# A nanobody against a DUF6922 domain-containing protein

The target was a DUF6922 domain-containing protein from Bacteroidota.

Target sequence: MKPKIINSALLWEYDLETFNYKQYYKIVIERVLERGNLDEWREMVVLYSTEKILETIDWSAQLDKRDKDFSRFFLSSEFLHVTQR

Starting nanobody, numbered sequentially like the target: QVQLVETGGGLVQAGGSLRLSCAASGSISSLDAVGWFRQAPGKEREFVATIFWIVGNTYYADSVKGRFTISRDNGKNMVYLQMHSLKPEDTAIYYCAADRRVRLVSLRNADYWGQGTQVTVSS

The predicted pose of the binder on its target:
Amino acid sequence: MKPKIINSALLWEYDLETFNYKQYYKIVIERVLERGNLDEWREMVVLYSTEKILETIDWSAQLDKRDKDFSRFFLSSEFLHVTQR
Amino acid sequence: QVQLVETGGGLVQAGGSLRLSCAASGSISSLDAVGWFRQAPGKEREFVATIFWIVGNTYYADSVKGRFTISRDNGKNMVYLQMHSLKPEDTAIYYCAADRRVRLVSLRNADYWGQGTQVTVSS
């Protein structure tokens, strides 16, 4: 499934017609954690499970300890997890 | 196209309180995060607190938790930093900063910065 909010503004160096969002989830997630606005964060949690996002936070060499702590904090925000009912 | 102006700095005794204000103008509807940084003489600028413009959540540096409160005034485009139990180590120039990005915590290149307001805490 192709994202609608996460696009070339955030992933400017990739050819998004051929980009595999499932295979390269760490690239997408890390970029949102580094540079994402609220709408991009909301789409990220729709595209990827909490477990994959947490895995990426732990894995990232680009995020320092403060960035990782913030990312875990913000990921738990109620407004981020919109319920489709 | 966002302008940020800080006010409220001054001299205060240890244990005292101050309230800093940040007036935002311009294209502020595009911002996700507004916050405060500070820089003491001879030190690198450090994150203090952020408020997420739309959702209203707040996040604080460990060194200020429980003593500082960041808030916004809906409809006035104002962000406040209420500081209590001030210590000499809180002495710094305090900067308002804003960004379209959520992660303001360690961002040294926020899109918008104010000119700063001096806070001096005497022992």

All structures and outcomes here were computed predictions, untested by experiment.

## The CDR2 side of the interface

As a variant of the starting design, the first incumbent, V55P with Y59D and V105N was predicted to be a weaker binder. No reliable pose emerged. In the incumbent, V55 had rested against target F79, Y59 against target F70 and F73, and V105 against target F70. Putting charged and polar groups beside those rings plausibly removed nonpolar packing.

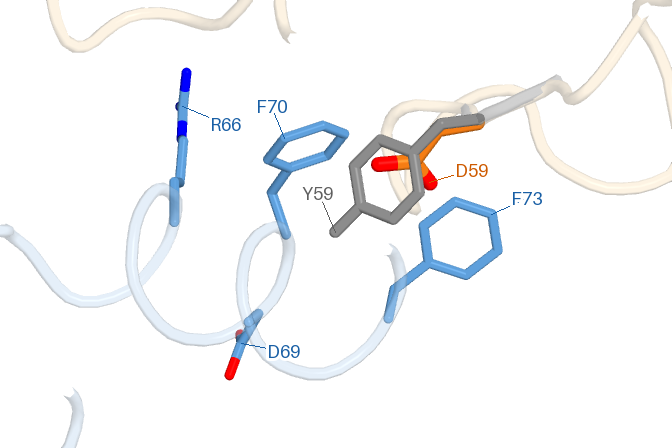
Y59D laid onto the incumbent's pose, with the old side chain gray, the new one orange, and target R66, D69, F70 and F73 blue. The close-ups each come from a single predicted structure, whose polar contacts are dashed; the description keeps to bonds found in a majority of the models.

With V55F and R101T, predicted binding weakened relative to the incumbent, and the model could not place the variant confidently. Threonine removed a positive charge near target R35, but R101 had also packed against that arginine. Relieving the repulsion was evidently not enough when combined with a bulky ring at position 55.

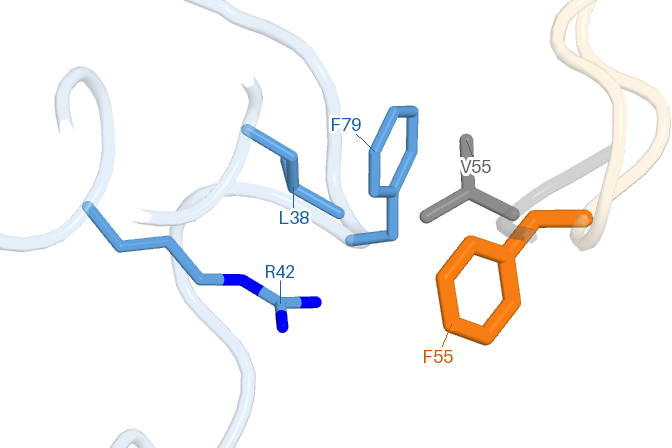
V55F near target L38, R42 and F79.

For N57T with Y59H, the predicted outcome was a loss of affinity, without a dependable pose. Binder N57 had hydrogen-bonded to target S77, which the shorter threonine might not reach. Histidine offered target F70 and F73 a smaller ring than tyrosine.

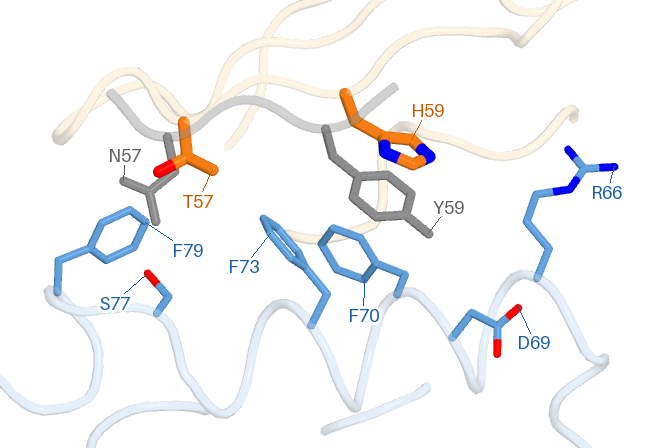
Y59H and N57T near target F70, F73 and S77.

The binder was next changed by F52Y and V105F. Predicted binding was impaired, and the pose was uncertain. Both original residues had touched target F70, and F52 also met target F74. Enlarging both may have crowded that surface.

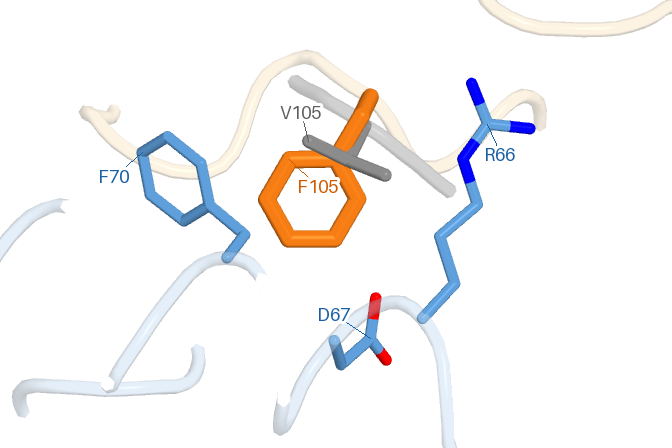
V105F near target R66, D67 and F70.

The variant carrying V55Q, N57T and T58M was a weaker binder in the prediction, with no settled pose. It put a polar amide where valine had met target F79 and again replaced the partner of target S77. Binder T58 had only grazed target F73, so methionine's effect was hard to judge.

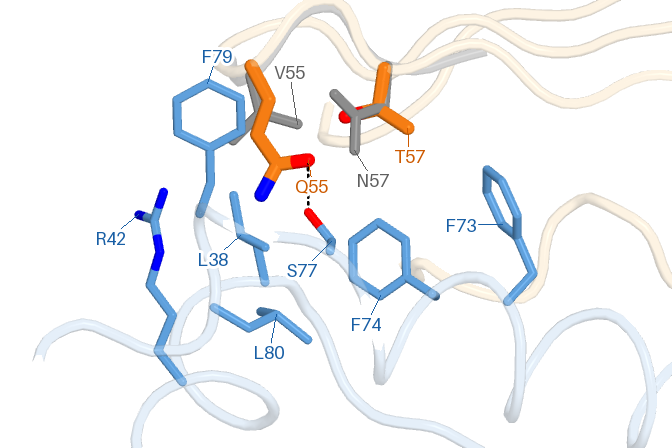
V55Q and N57T near target L38, S77 and F79.

Under F52P and V55G, modelled binding weakened, and no convincing complex formed. Proline removed the ring lying against target F70 and F74 and could have distorted the backbone, while glycine removed the side chain touching target F79. Their effects could not be separated.

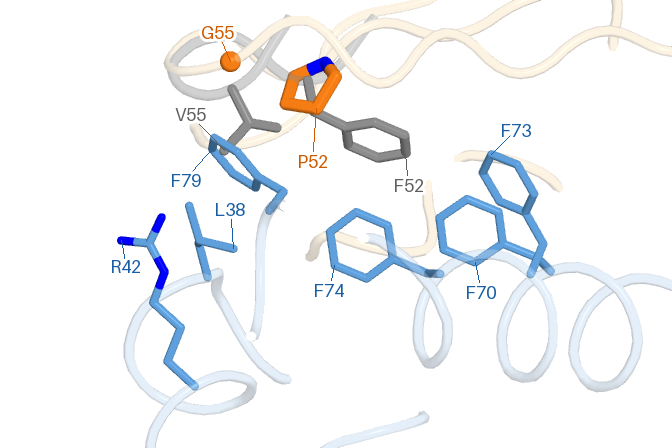
F52P and V55G near target F70, F74 and F79.

## Position 32 in CDR1

For D32L with V55I, the prediction was a large loss of affinity and no reliable pose. Binder D32 had packed against target N37 and L38 and hydrogen-bonded to the L38 backbone, a bond that a leucine side chain cannot make. Isoleucine added only a little bulk near target F79.

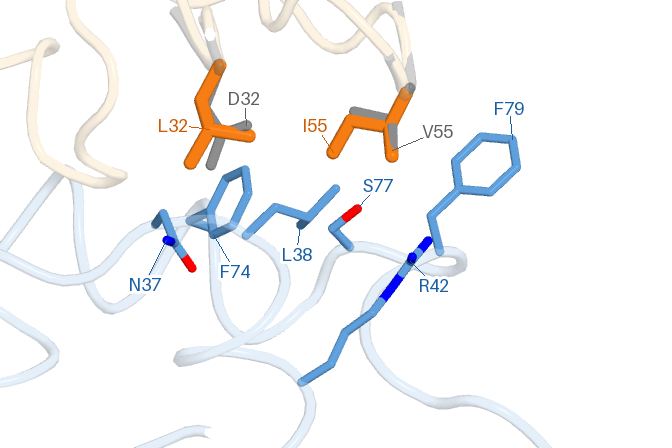
V55I and D32L laid onto the incumbent's pose, near target N37, L38 and F79.

The binder was then altered by D32S and Y59F. Severe impairment of predicted binding followed, and the placement was unresolved. Serine shortened the side chain facing the target's L38 backbone and removed its charge, while phenylalanine kept a ring for target F70 and F73.

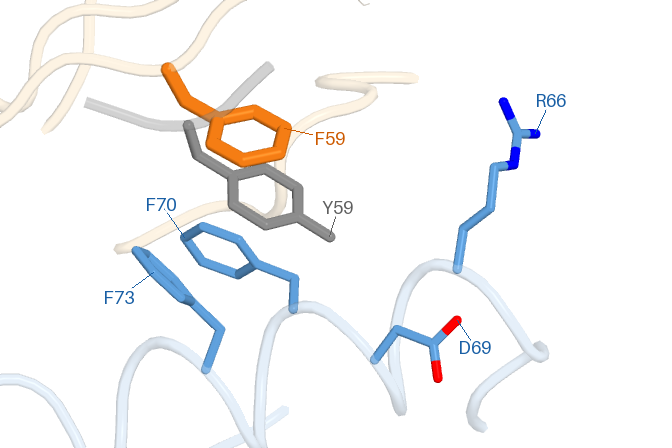
Y59F near target D69, F70 and F73.

Combining D32L and R100K was predicted to make a far weaker binder, again without a trustworthy pose. Binder R100 had only brushed target N37, and lysine preserved its charge. The recurring large losses implicated D32, although it was never changed alone.

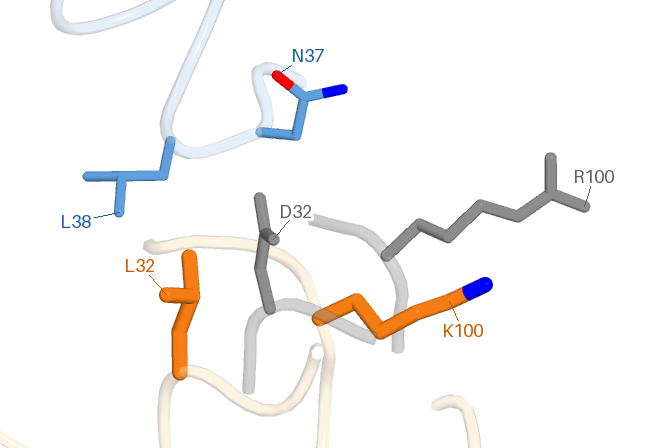
D32L and R100K near target N37 and L38.

## CDR2 and CDR3 around the target's phenylalanines

With I54L, N57P and R103L, predicted binding improved, and this variant became the incumbent. Proline gave up the hydrogen bond to target S77 but packed against target F73, F74 and F79, probably a better use of that nonpolar surface. L103 stayed against target D67 and F70, without arginine's salt bridge to D67 or its contacts with target E34. L54 made no consistent contact, and binder R100 gained a salt bridge to target E40. No single substitution could be credited.

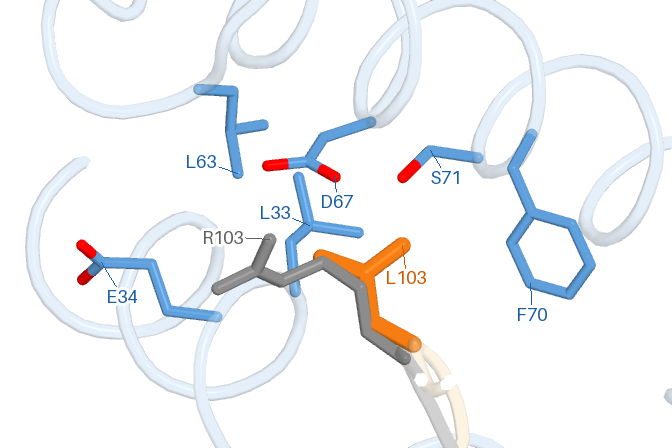
R103L near target E34, D67 and F70.

For F52I with Y59F, the predicted outcome was a gain of affinity, and both were carried forward. I52 kept the contacts with target F70 and F74, so that position did not need a ring. F59 retained target F70 and F73 and also touched target D69. Its success here suggested that D32S had driven the earlier loss with Y59F, though the background differed.

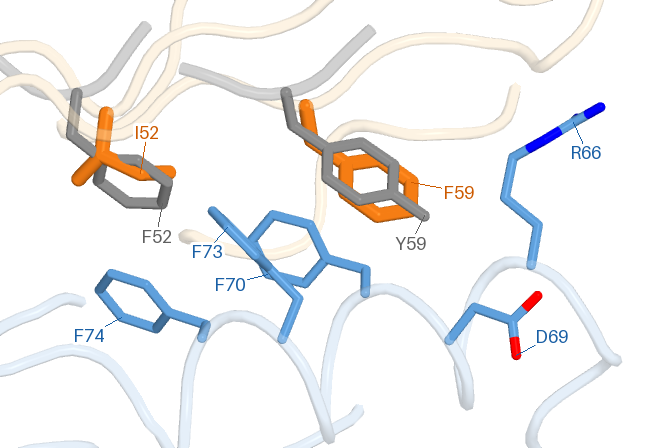
Y59F and F52I near target D69, F70, F73 and F74.

Next came D32S, T50D and L103R, which greatly impaired predicted binding. S32 still hydrogen-bonded to the target's L38 backbone but stopped packing against that residue. D50 lost threonine's light touch on target F70. Arginine restored its salt bridge to target D67, but binder R108 lost its own, and binder F47 left target R66. The two arginines may have competed for one carboxylate.

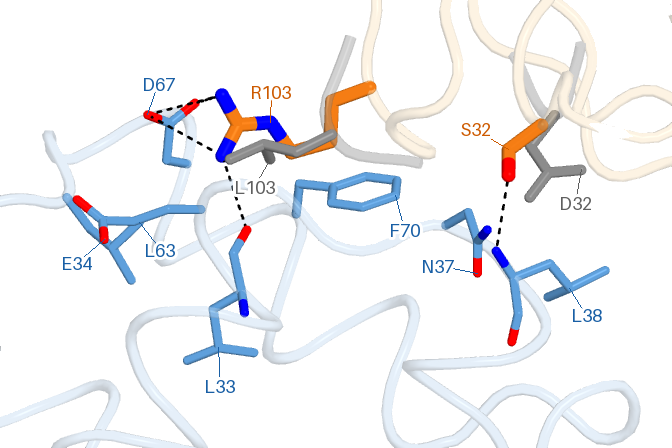
L103R and D32S near target L38, D67 and F70.

As a variant of the incumbent, I52T with R100K was predicted to bind about equally well, and it was not retained. Threonine, branched like isoleucine, still packed against target F70 and F74. Lysine lost the salt bridge to target E40, suggesting that this bridge contributed little.

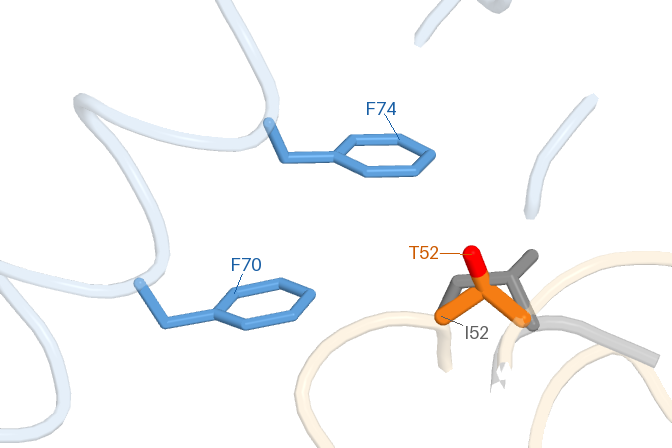
I52T near target F70 and F74.

With V102A and N109Q, predicted binding weakened sharply, and no clear pose remained. Binder V102 had nestled among target N37, L38, W41, F70 and F74, with a backbone hydrogen bond to target G36. Alanine would probably underfill that pocket, while the longer glutamine might disrupt N109's hydrogen bond to the target's E34 backbone.

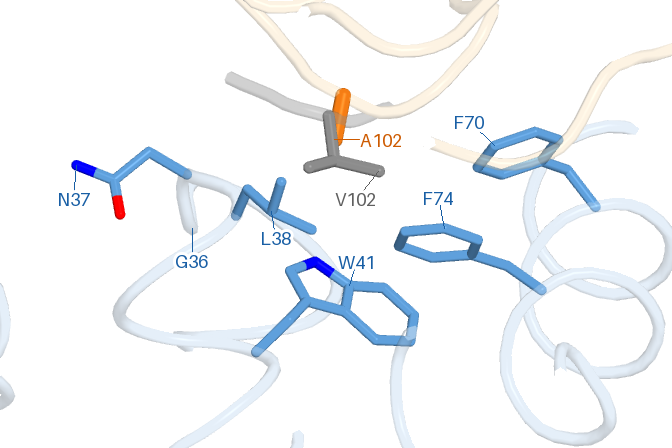
V102A among target L38, W41, F70 and F74.

For V55G with T58A, the model predicted a gain of affinity, giving a new incumbent. Glycine surrendered valine's packing against target L38 and F79, barely reaching the latter, but binder I52 now met F79. A58 only skimmed target F73, as threonine had. A smaller, more flexible loop tip may have let its neighbors settle closer. Glycine had fared differently alongside F52P, so context mattered.

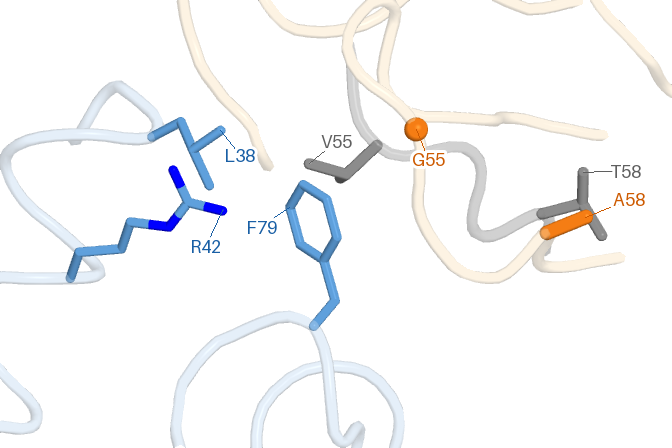
V55G and T58A, with target L38, R42 and F79.

## The CDR3 contacts

The binder was changed by V102I and R108Q, and predicted binding was impaired. Isoleucine kept all of valine's contacts, whereas glutamine lost the salt bridge to target D67. Binder S106 gained a hydrogen bond to D67, but binder N109 lost its bond to the target's E34 backbone. The lost polar contacts offered a likely explanation, though crowding by isoleucine remained possible.

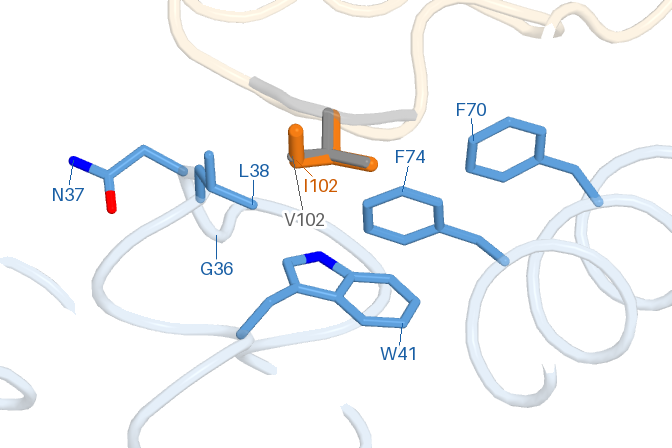
V102I among target L38, W41, F70 and F74.

A58S, R100D and L103Y together made a far weaker binder in the prediction. S58 remained marginal. D100 reversed a charge and lost the hydrogen bond that R100 by then made to the target's R35 backbone. Y103 hydrogen-bonded to target D67, but binder R108 and N109 lost their polar contacts, and binder T50 left target F70. As with arginine, a long polar residue at 103 may have displaced its neighbors.

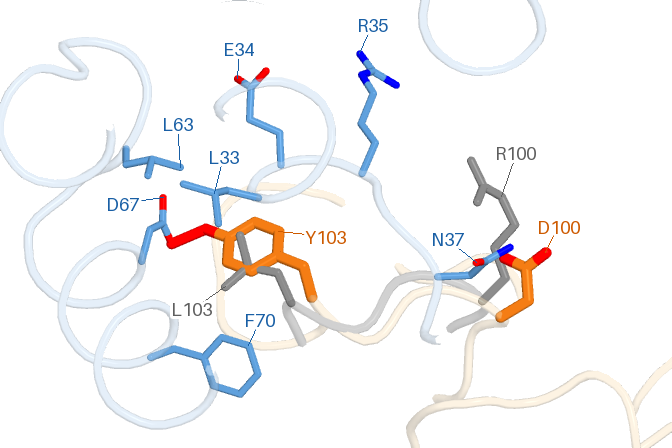
L103Y and R100D near target R35, N37, D67 and F70.

## Positions 54 to 59 in CDR2

With L54F and F59W, modelled binding weakened relative to the incumbent. Tryptophan touched target D69, F70 and F73 just as phenylalanine had, and position 54 remained peripheral, grazing target F79. The contacts did not explain the loss.

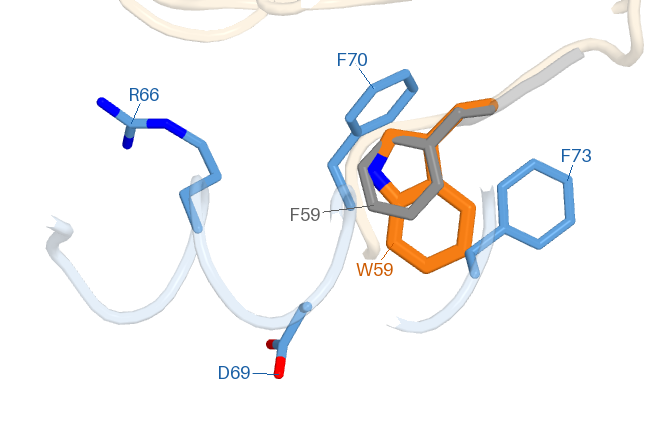
F59W near target D69, F70 and F73.

For G55P with F59I, the predicted outcome was a large loss of affinity, with no credible pose. Proline would restrict a backbone that glycine had left flexible, and isoleucine removed the flat ring lying against target F70 and F73. Either could have been responsible.

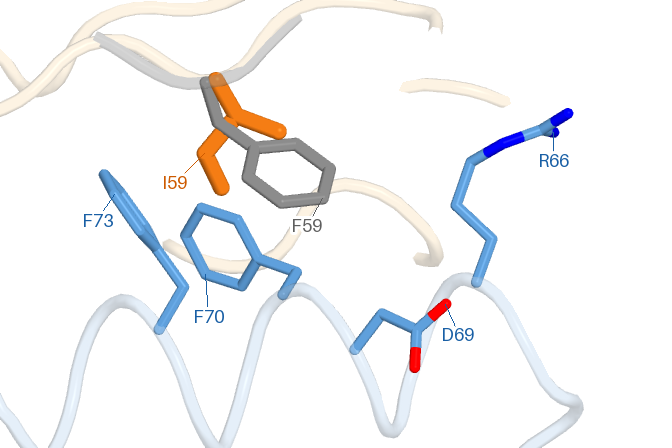
F59I laid onto the incumbent's pose, near target D69, F70 and F73.

## The interface as a whole

The best design carried F52I, I54L, V55G, N57P, T58A, Y59F and R103L. It had a confidently modelled interface and was predicted to bind far better than the start.

Final sequence: QVQLVETGGGLVQAGGSLRLSCAASGSISSLDAVGWFRQAPGKEREFVATIIWLGGPAFYADSVKGRFTISRDNGKNMVYLQMHSLKPEDTAIYYCAADRRVLLVSLRNADYWGQGTQVTVSS

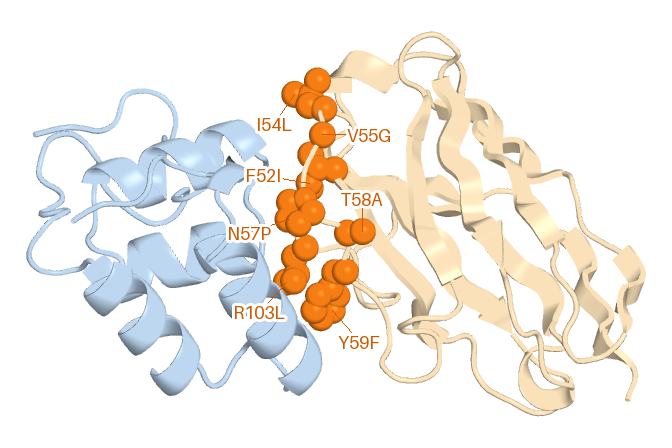
The final complex, with the target pale blue, the binder pale orange and the substituted side chains as orange spheres.

The predictions favored compact nonpolar coverage of target F70, F73, F74 and F79. On the binder, that meant a branched residue at 52, proline at 57, phenylalanine at 59, leucine at 103 and valine at 105, with V102 filling the pocket beside target W41. Small residues at 55 and 58 suited this arrangement.

Around that core, they favored keeping binder D32 against the target's L38 backbone, R108 paired with target D67, and N109 bonded to the target's E34 backbone. Position 100 tolerated lysine as well as arginine.

They disfavored variants that replaced D32, resized V102, put acidic residues at 50, 59 or 100, enlarged the rings at 52 or 59, or replaced L103 with a long polar side chain. Because every variant combined substitutions, these preferences remained inferences about individual positions.